# How does an antibody fit an acidic face of a carrier protein?

This site mixes negatively charged side chains with hydrophobic ones on a mostly helical surface. Covering it displaces water from both, so a binder must accommodate two different chemistries side by side. The target is a carrier domain-containing protein from Pseudomonadota, and the binder is an antibody Fv. Every structure and outcome here is computed rather than measured.

Target sequence: MELAEITKTVISLARKVDEKNITLTPESALVADLGLESVQIIEFLCEVEDHFDIVIGEDSLADVVTVSDLAELVYHLSREKKL

Starting antibody: VH: QVQLPESGPRLVKPSETLSLTCSVSGESIDIDYARYTWIRQHPGKGLEWIGNIEGDENTNYSPSLKTRLTISIDTSKNQFYLRLNSATAADTAVYYCARRHRFSPSPSKGNPNMGVWGQGTTVTVSS VL: DIVMTQSPLSLPVTPGEPASISCRSSQSKVYSSGTIRIDWYLQKPGQSPQLLIYLLSFRASGVPDRFSGSGSGTYFTLKISRVEAEDVGVYYCMQRLGRLRTFGQGTKVEIK

In silico complex, binder last:
């Protein structure tokens, strides 16, 4: 699955949890722009993990701020699973 | 208030198909925001997860039941269904349907209905 | 296939005492934020099950703070700091460490 498709899916999942009805872009911040509290972020990440059949470790999240950052992480983790 | 009454035949003959309906009331089915689940409880025993249905009508089935099991949904009727083929006496149980939200609510709203279960229906498989 | 093993299976208690129920998974899987996808349910006598704890340690809406969940690796614990008469019933852990779900066998909590 290409990075662009992954990015669209991540945005789609983020819109389902974000009740602010803001326009989401790859540059949108997962916490600051979506306004999600810690438990909502955890459940969002759980849904991403389930959708892509991957495991996101806590250390991998250290540099993840935006939708684009998460999509890139998903892309790399999805390739590692195939190997 | 959200309710998930289960319905269907209470007596099923061996080798026939066990068929149940979960009718959702008080909200619309929304497989993008929830998982719809069947669980059963054998007499005097604990809970056994059967399977669920979620977004794009994807299903996940208990491995022990997978070859006999179909879960489906009809959003126009606001119902989802369980079919278990080739029933045996071992399928005698109380059957529950349940809906679990995929996402936590915002902090300001709470979600007292995050996980809702039906009252359960007893199905007996006997001659 | 992930097996969930609860201990004890029967737990007689006196009101006001603490209670502790353990649950062990046959596999370990740690997800984002170090969160472990273990839920706890209570089935009170004559009732349908109800969610108590989700994602290891978060209380469902309306669940009193005397209930707490914790754990790591393959070992998880539900604690009741002071048991009340209304807490009787069968407690189940459930794993959702992947797409499938598996309940533990249940722990029956009852008044001595």

Numbering is sequential along each chain. Antibody residues are marked heavy-chain or light-chain, and unmarked residues belong to the target. Each mutant is compared with the parent sequence, the best design so far.

## 1. What do light-chain Y31W, S33H and R37F do?

They are predicted to destabilize the complex. In the parent, light-chain Arg37 forms salt bridges with Glu49 and Asp50, which phenylalanine cannot make. That may matter, but the mutant cannot be placed reliably, and the other replacements also alter contacting residues.

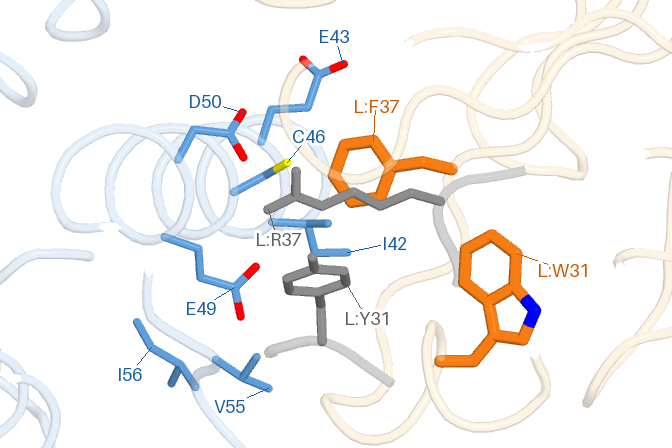
Light-chain R37F and Y31W are shown with old side chains gray, new ones orange, and target residues, including Glu49, Asp50 and Val55, blue. In every panel, a dashed line is a polar contact in that particular model; the text counts only contacts that most of the models share.

## 2. How do heavy-chain Y33A and light-chain S32L fare?

The modelled interaction gets weaker. Heavy-chain Tyr33 originally rests against Lys16, while the backbone of light-chain Ser32 hydrogen-bonds to Glu49 and Ile56. Without a dependable model of the new complex, the cause remains open.

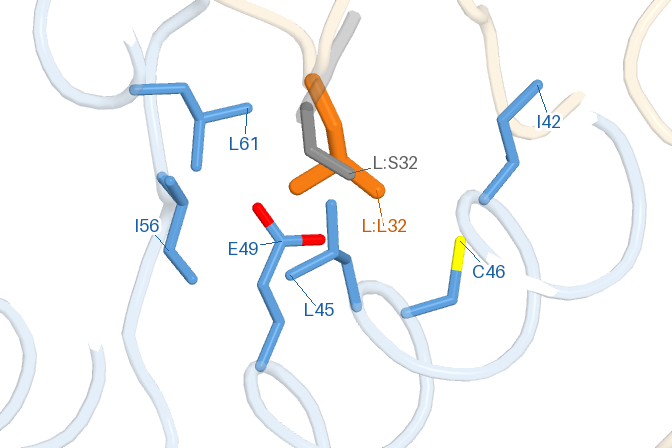
Light-chain S32L appears with Cys46, Glu49 and Ile56.

## 3. What follows from heavy-chain R35G and R102K with light-chain Y54H?

The calculation disfavors this mutant. Both parent arginines pair with Glu47, and heavy-chain Arg35 also reaches Asp50. Reduced charge pairing is a plausible cause, although the new binding arrangement is uncertain.

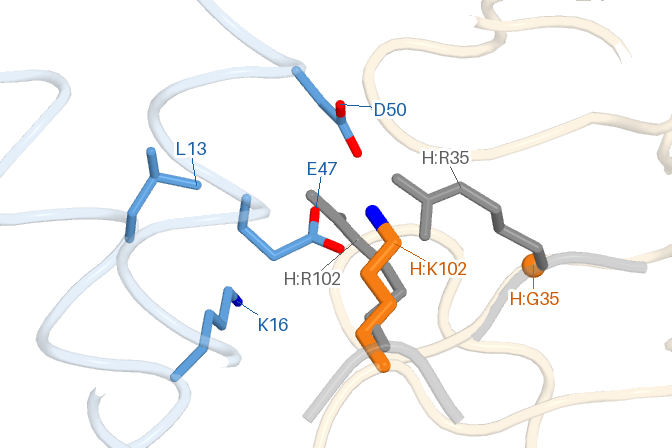
Heavy-chain R102K and R35G appear with Lys16, Glu47 and Asp50.

## 4. What about heavy-chain Y33A and S104L with light-chain Y31P?

This combination is predicted to stabilize the complex and becomes the parent sequence. Heavy-chain Leu104 gives up serine's hydrogen bonds to Glu43 but lies against Val39, Gln40 and Glu43, keeping a backbone bond to Gln40. Elsewhere, light-chain Arg96 gains a salt bridge to Glu43, and heavy-chain Ser106 a hydrogen bond to Glu37.

These gains may outweigh the packing lost with the two tyrosines, though no single replacement can take the credit.

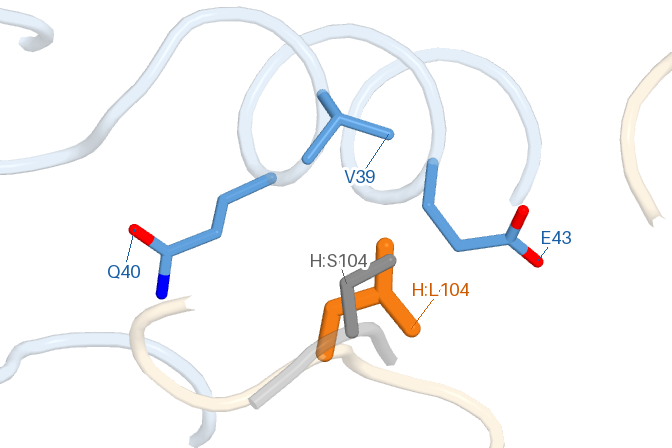
Heavy-chain S104L appears with Val39, Gln40 and Glu43.

## 5. How does the complex respond to light-chain R37S and R99K?

The modelled interaction gets much weaker, and no reliable arrangement emerges. Serine cannot reproduce the salt bridges of light-chain Arg37, and lysine may not preserve the bonds from light-chain Arg99 to the backbone of Asp50 and His51. Either loss could contribute.

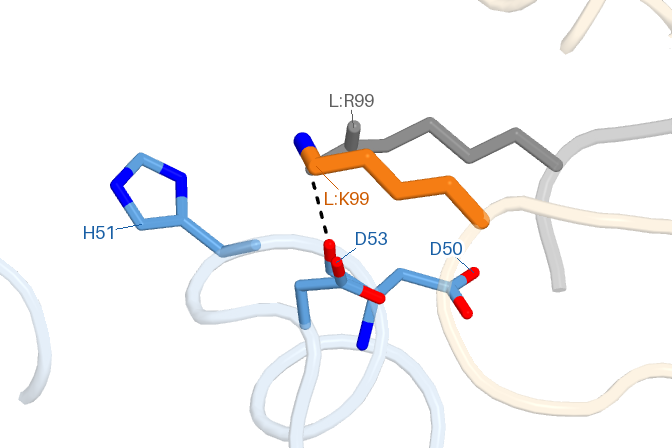
Light-chain R99K is drawn with Asp50, His51 and Asp53.

## 6. What happens with heavy-chain P105S and light-chain S33M?

The calculation favors the pair, and both replacements are carried forward. Where serine only grazes the target, light-chain Met33 settles against Leu45, Cys46, Glu49, Ile56 and Leu61. Its long, flexible side chain plausibly suits this largely hydrophobic patch.

Heavy-chain position 105 stays peripheral, but its contribution cannot be excluded. New hydrogen bonds also link heavy-chain Ser108 to Glu37 and light-chain Ser32 to Glu49.

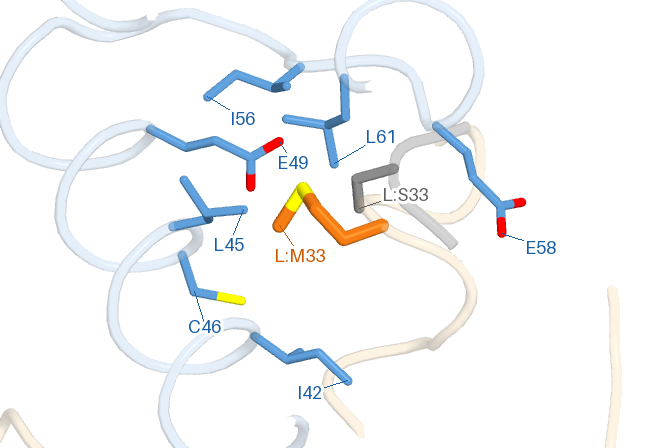
Light-chain S33M is drawn with Leu45, Cys46, Ile56 and Leu61.

## 7. What comes of light-chain S32L and F58V?

They are predicted to destabilize the complex. Light-chain position 32 trades its hydrogen bond to Glu49 for packing against Glu58, probably a poor exchange. Light-chain Val58 still meets Val39, but the antibody shifts, and heavy-chain Asp30 loses its salt bridge to Lys16.

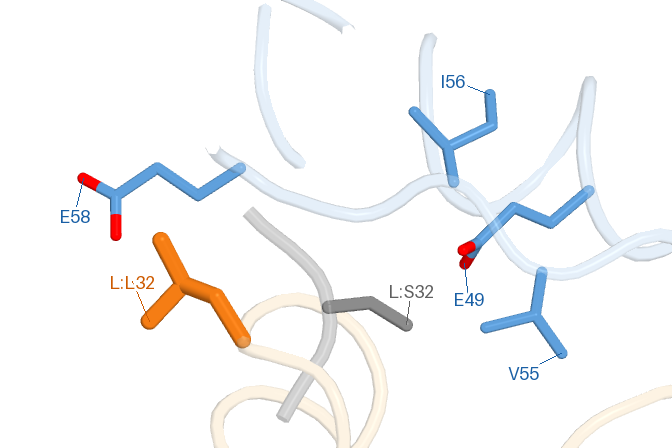
Light-chain S32L is shown with Glu49 and Glu58.

## 8. How do heavy-chain S106L and light-chain S32L compare with the parent?

They are disfavored by the calculation. Heavy-chain Leu106 contacts Val17, Glu19 and Gln40 but lacks serine's hydrogen bonds to Glu19 and Glu37. The light-chain Ser32 bond to Glu49 also goes, suggesting that added packing does not repay these polar losses.

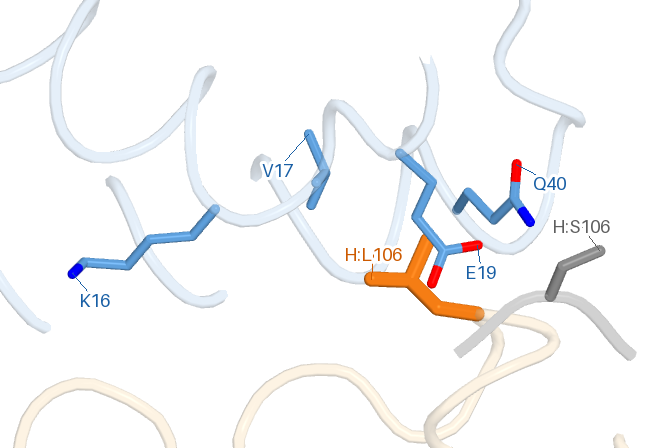
Heavy-chain S106L appears with Val17, Glu19 and Gln40, with the parent overlaid on the new pose.

## 9. What do heavy-chain D30S, R102L and S106L change?

The predicted complex is strongly destabilized. Salt bridges from heavy-chain Asp30 to Lys16 and heavy-chain Arg102 to Glu47 disappear, along with the hydrogen bonds of heavy-chain Ser106. Both leucines touch the target, but apparently cannot make up for the missing polar partners.

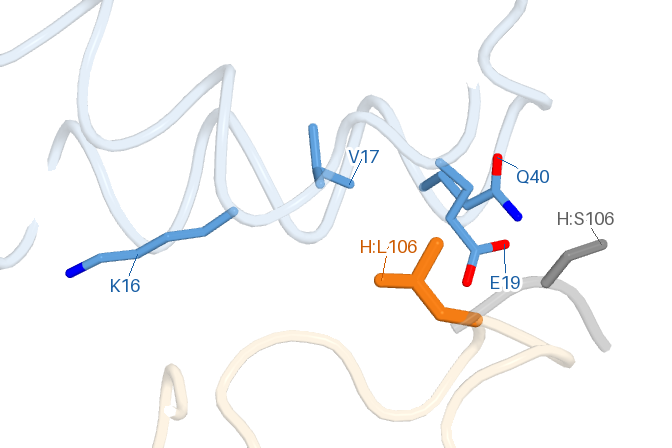
Heavy-chain S106L is drawn with Val17, Glu19 and Gln40, with the parent superimposed on the new pose.

## 10. What if heavy-chain R102L comes with light-chain T35A?

The modelled interaction gets far weaker. Light-chain position 35 only brushes Ile42 before and after, whereas heavy-chain Leu102 stays against Glu47 without balancing its charge. The lost salt bridge is the likelier cause, although heavy-chain Leu104 and Ser106 also lose contacts.

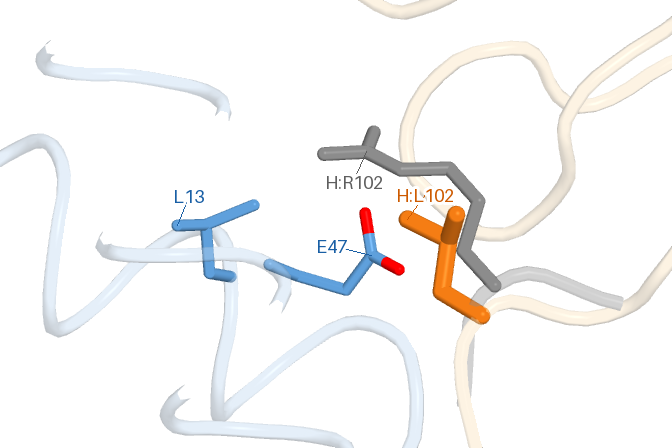
Heavy-chain R102L appears with Leu13 and Glu47.

## 11. Where do heavy-chain N58T and S106L lead?

This mutant is disfavored by the calculation. Heavy-chain position 58 makes no lasting contact in either form, which points toward the lost hydrogen bonds of heavy-chain Ser106. Heavy-chain Asp30 and Asp32 also lose contacts with Lys16, so part of the effect may be indirect.

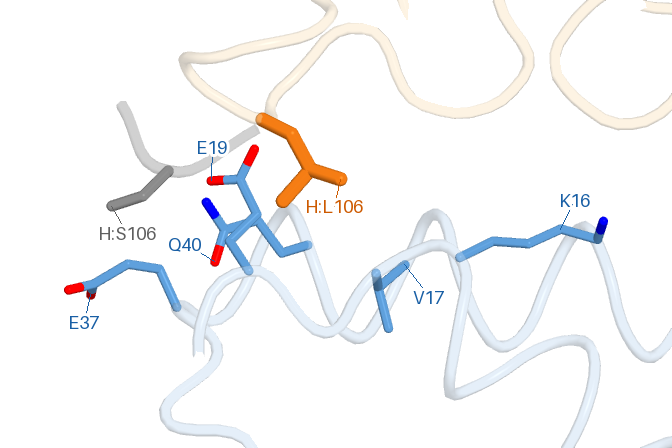
Heavy-chain S106L is shown with Glu19, Glu37 and Gln40.

## 12. How do heavy-chain R102L and light-chain S32L behave together?

They are predicted to destabilize the complex. Packing replaces a salt bridge to Glu47 and a hydrogen bond to Glu49. The setback is smaller than in the other heavy-chain R102L mutants, a difference the contacts do not clearly explain.

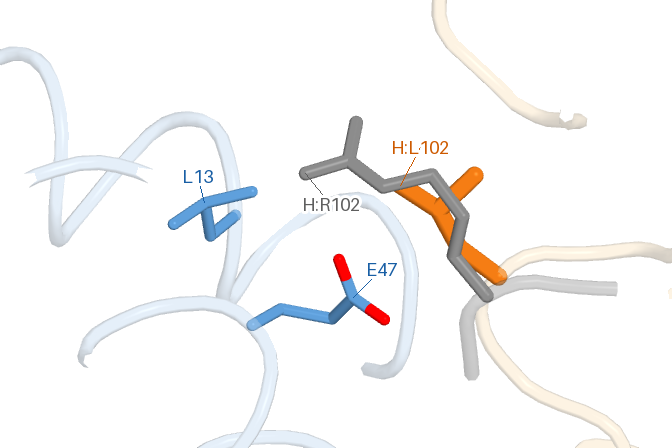
Heavy-chain R102L is drawn with Leu13 and Glu47.

## 13. What results from heavy-chain P107L with light-chain M33L and R37K?

The calculation strongly disfavors them. Light-chain Leu33 covers the same patch as methionine, and light-chain Lys37 keeps both salt bridges, though not the bond to the Cys46 backbone.

Heavy-chain Leu107 loses proline's contacts with Glu37 and Gln40, and its neighbors lose bonds to Glu37 and Glu19. Proline's rigid ring may therefore help hold this loop in place.

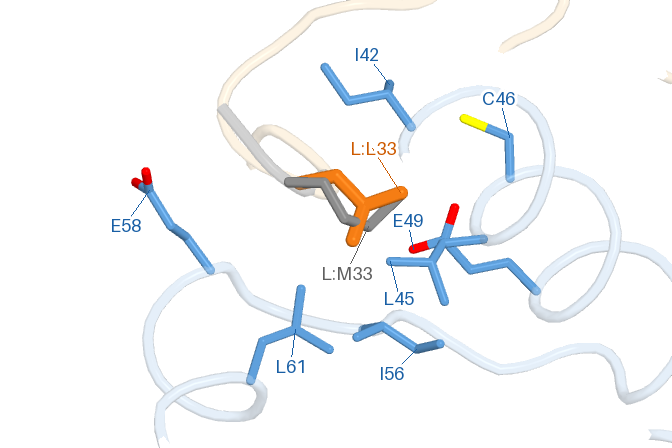
Light-chain M33L appears with Leu45, Cys46, Ile56 and Leu61.

## 14. What is the effect of light-chain M33S, G34D and L55G?

The modelled interaction becomes much weaker. Light-chain Ser33 no longer covers the hydrophobic patch, light-chain Gly55 loses leucine's contacts with Ile42 and Glu43, and the antibody shifts. Lost packing probably contributes, and the added aspartate may be unwelcome near this acidic surface.

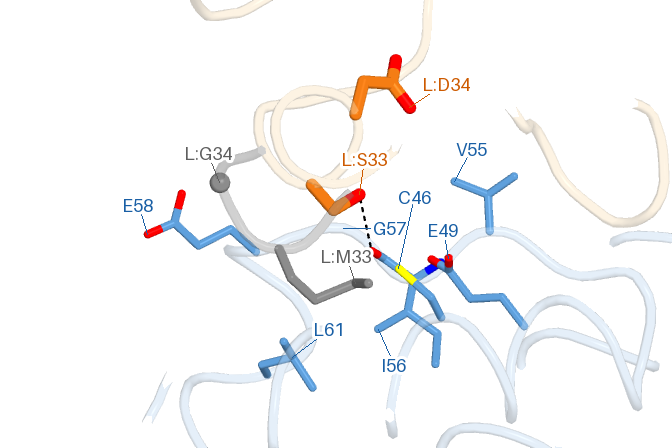
Light-chain M33S and G34D appear with Glu49, Ile56 and Glu58.

## 15. How do heavy-chain D32E, R102H and F103V turn out?

They are predicted to destabilize the complex greatly. Heavy-chain Phe103 spans Leu13, Lys16, Val17, Phe44 and Glu47, while valine reaches only Val17. Heavy-chain His102 offers Glu47 a hydrogen bond instead of a salt bridge, and heavy-chain Glu32 scarcely meets Lys16. All three losses may count.

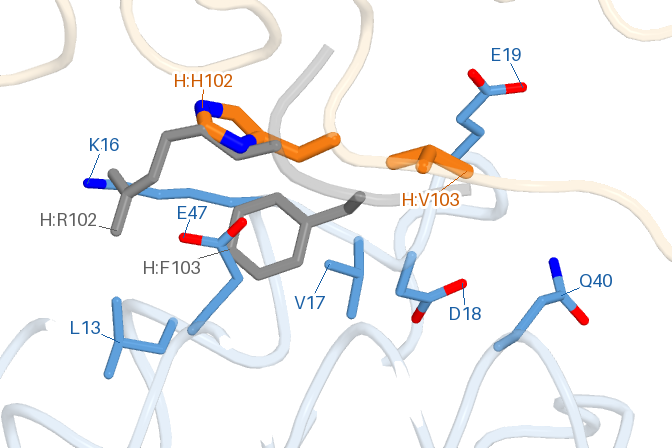
Heavy-chain F103V and R102H are shown with Leu13, Lys16, Val17 and Glu47.

## What does this target want from a binder?

The best design is mutant 6, carrying heavy-chain Y33A, S104L and P105S with light-chain Y31P and S33M. Its modelled interaction is far stronger than the starting antibody's, though confidence in the interface is moderate.

Final antibody: VH: QVQLPESGPRLVKPSETLSLTCSVSGESIDIDAARYTWIRQHPGKGLEWIGNIEGDENTNYSPSLKTRLTISIDTSKNQFYLRLNSATAADTAVYYCARRHRFLSSPSKGNPNMGVWGQGTTVTVSS VL: DIVMTQSPLSLPVTPGEPASISCRSSQSKVPSMGTIRIDWYLQKPGQSPQLLIYLLSFRASGVPDRFSGSGSGTYFTLKISRVEAEDVGVYYCMQRLGRLRTFGQGTKVEIK

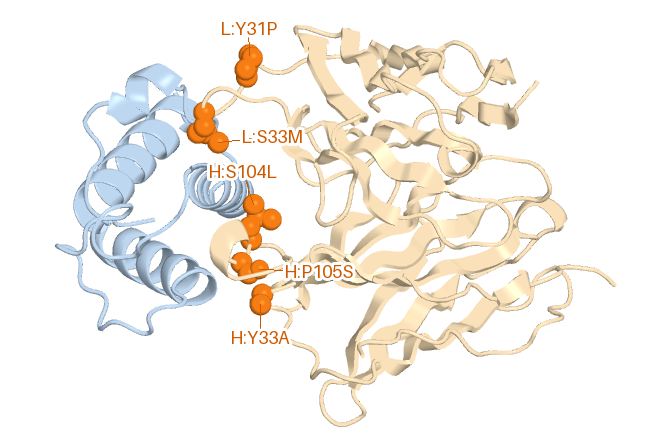
The final complex shows the target in pale blue, the antibody in pale orange, and side chains that differ from the start as orange spheres.

The predictions favor substantial hydrophobic side chains at three places: heavy-chain Phe103 against Leu13, Val17 and Phe44, heavy-chain Leu104 beside Val39, and light-chain Met33 against Leu45, Ile56 and Leu61.

Around these, they favor partners for the acids: heavy-chain Arg35 and Arg102 and light-chain Arg37 along Glu47, Glu49 and Asp50, with small hydrogen-bonding serines at heavy-chain 106 and light-chain 32. Heavy-chain Pro107 appears to support the loop that meets Glu19 and Glu37.

The calculations disfavor mutants that shrink the hydrophobic anchors, remove those positive charges, or put leucine in place of those two serines. Because the replacements come in groups, each preference is an inference, but together they suggest adding bulk over nonpolar patches while keeping the surrounding carboxylates paired.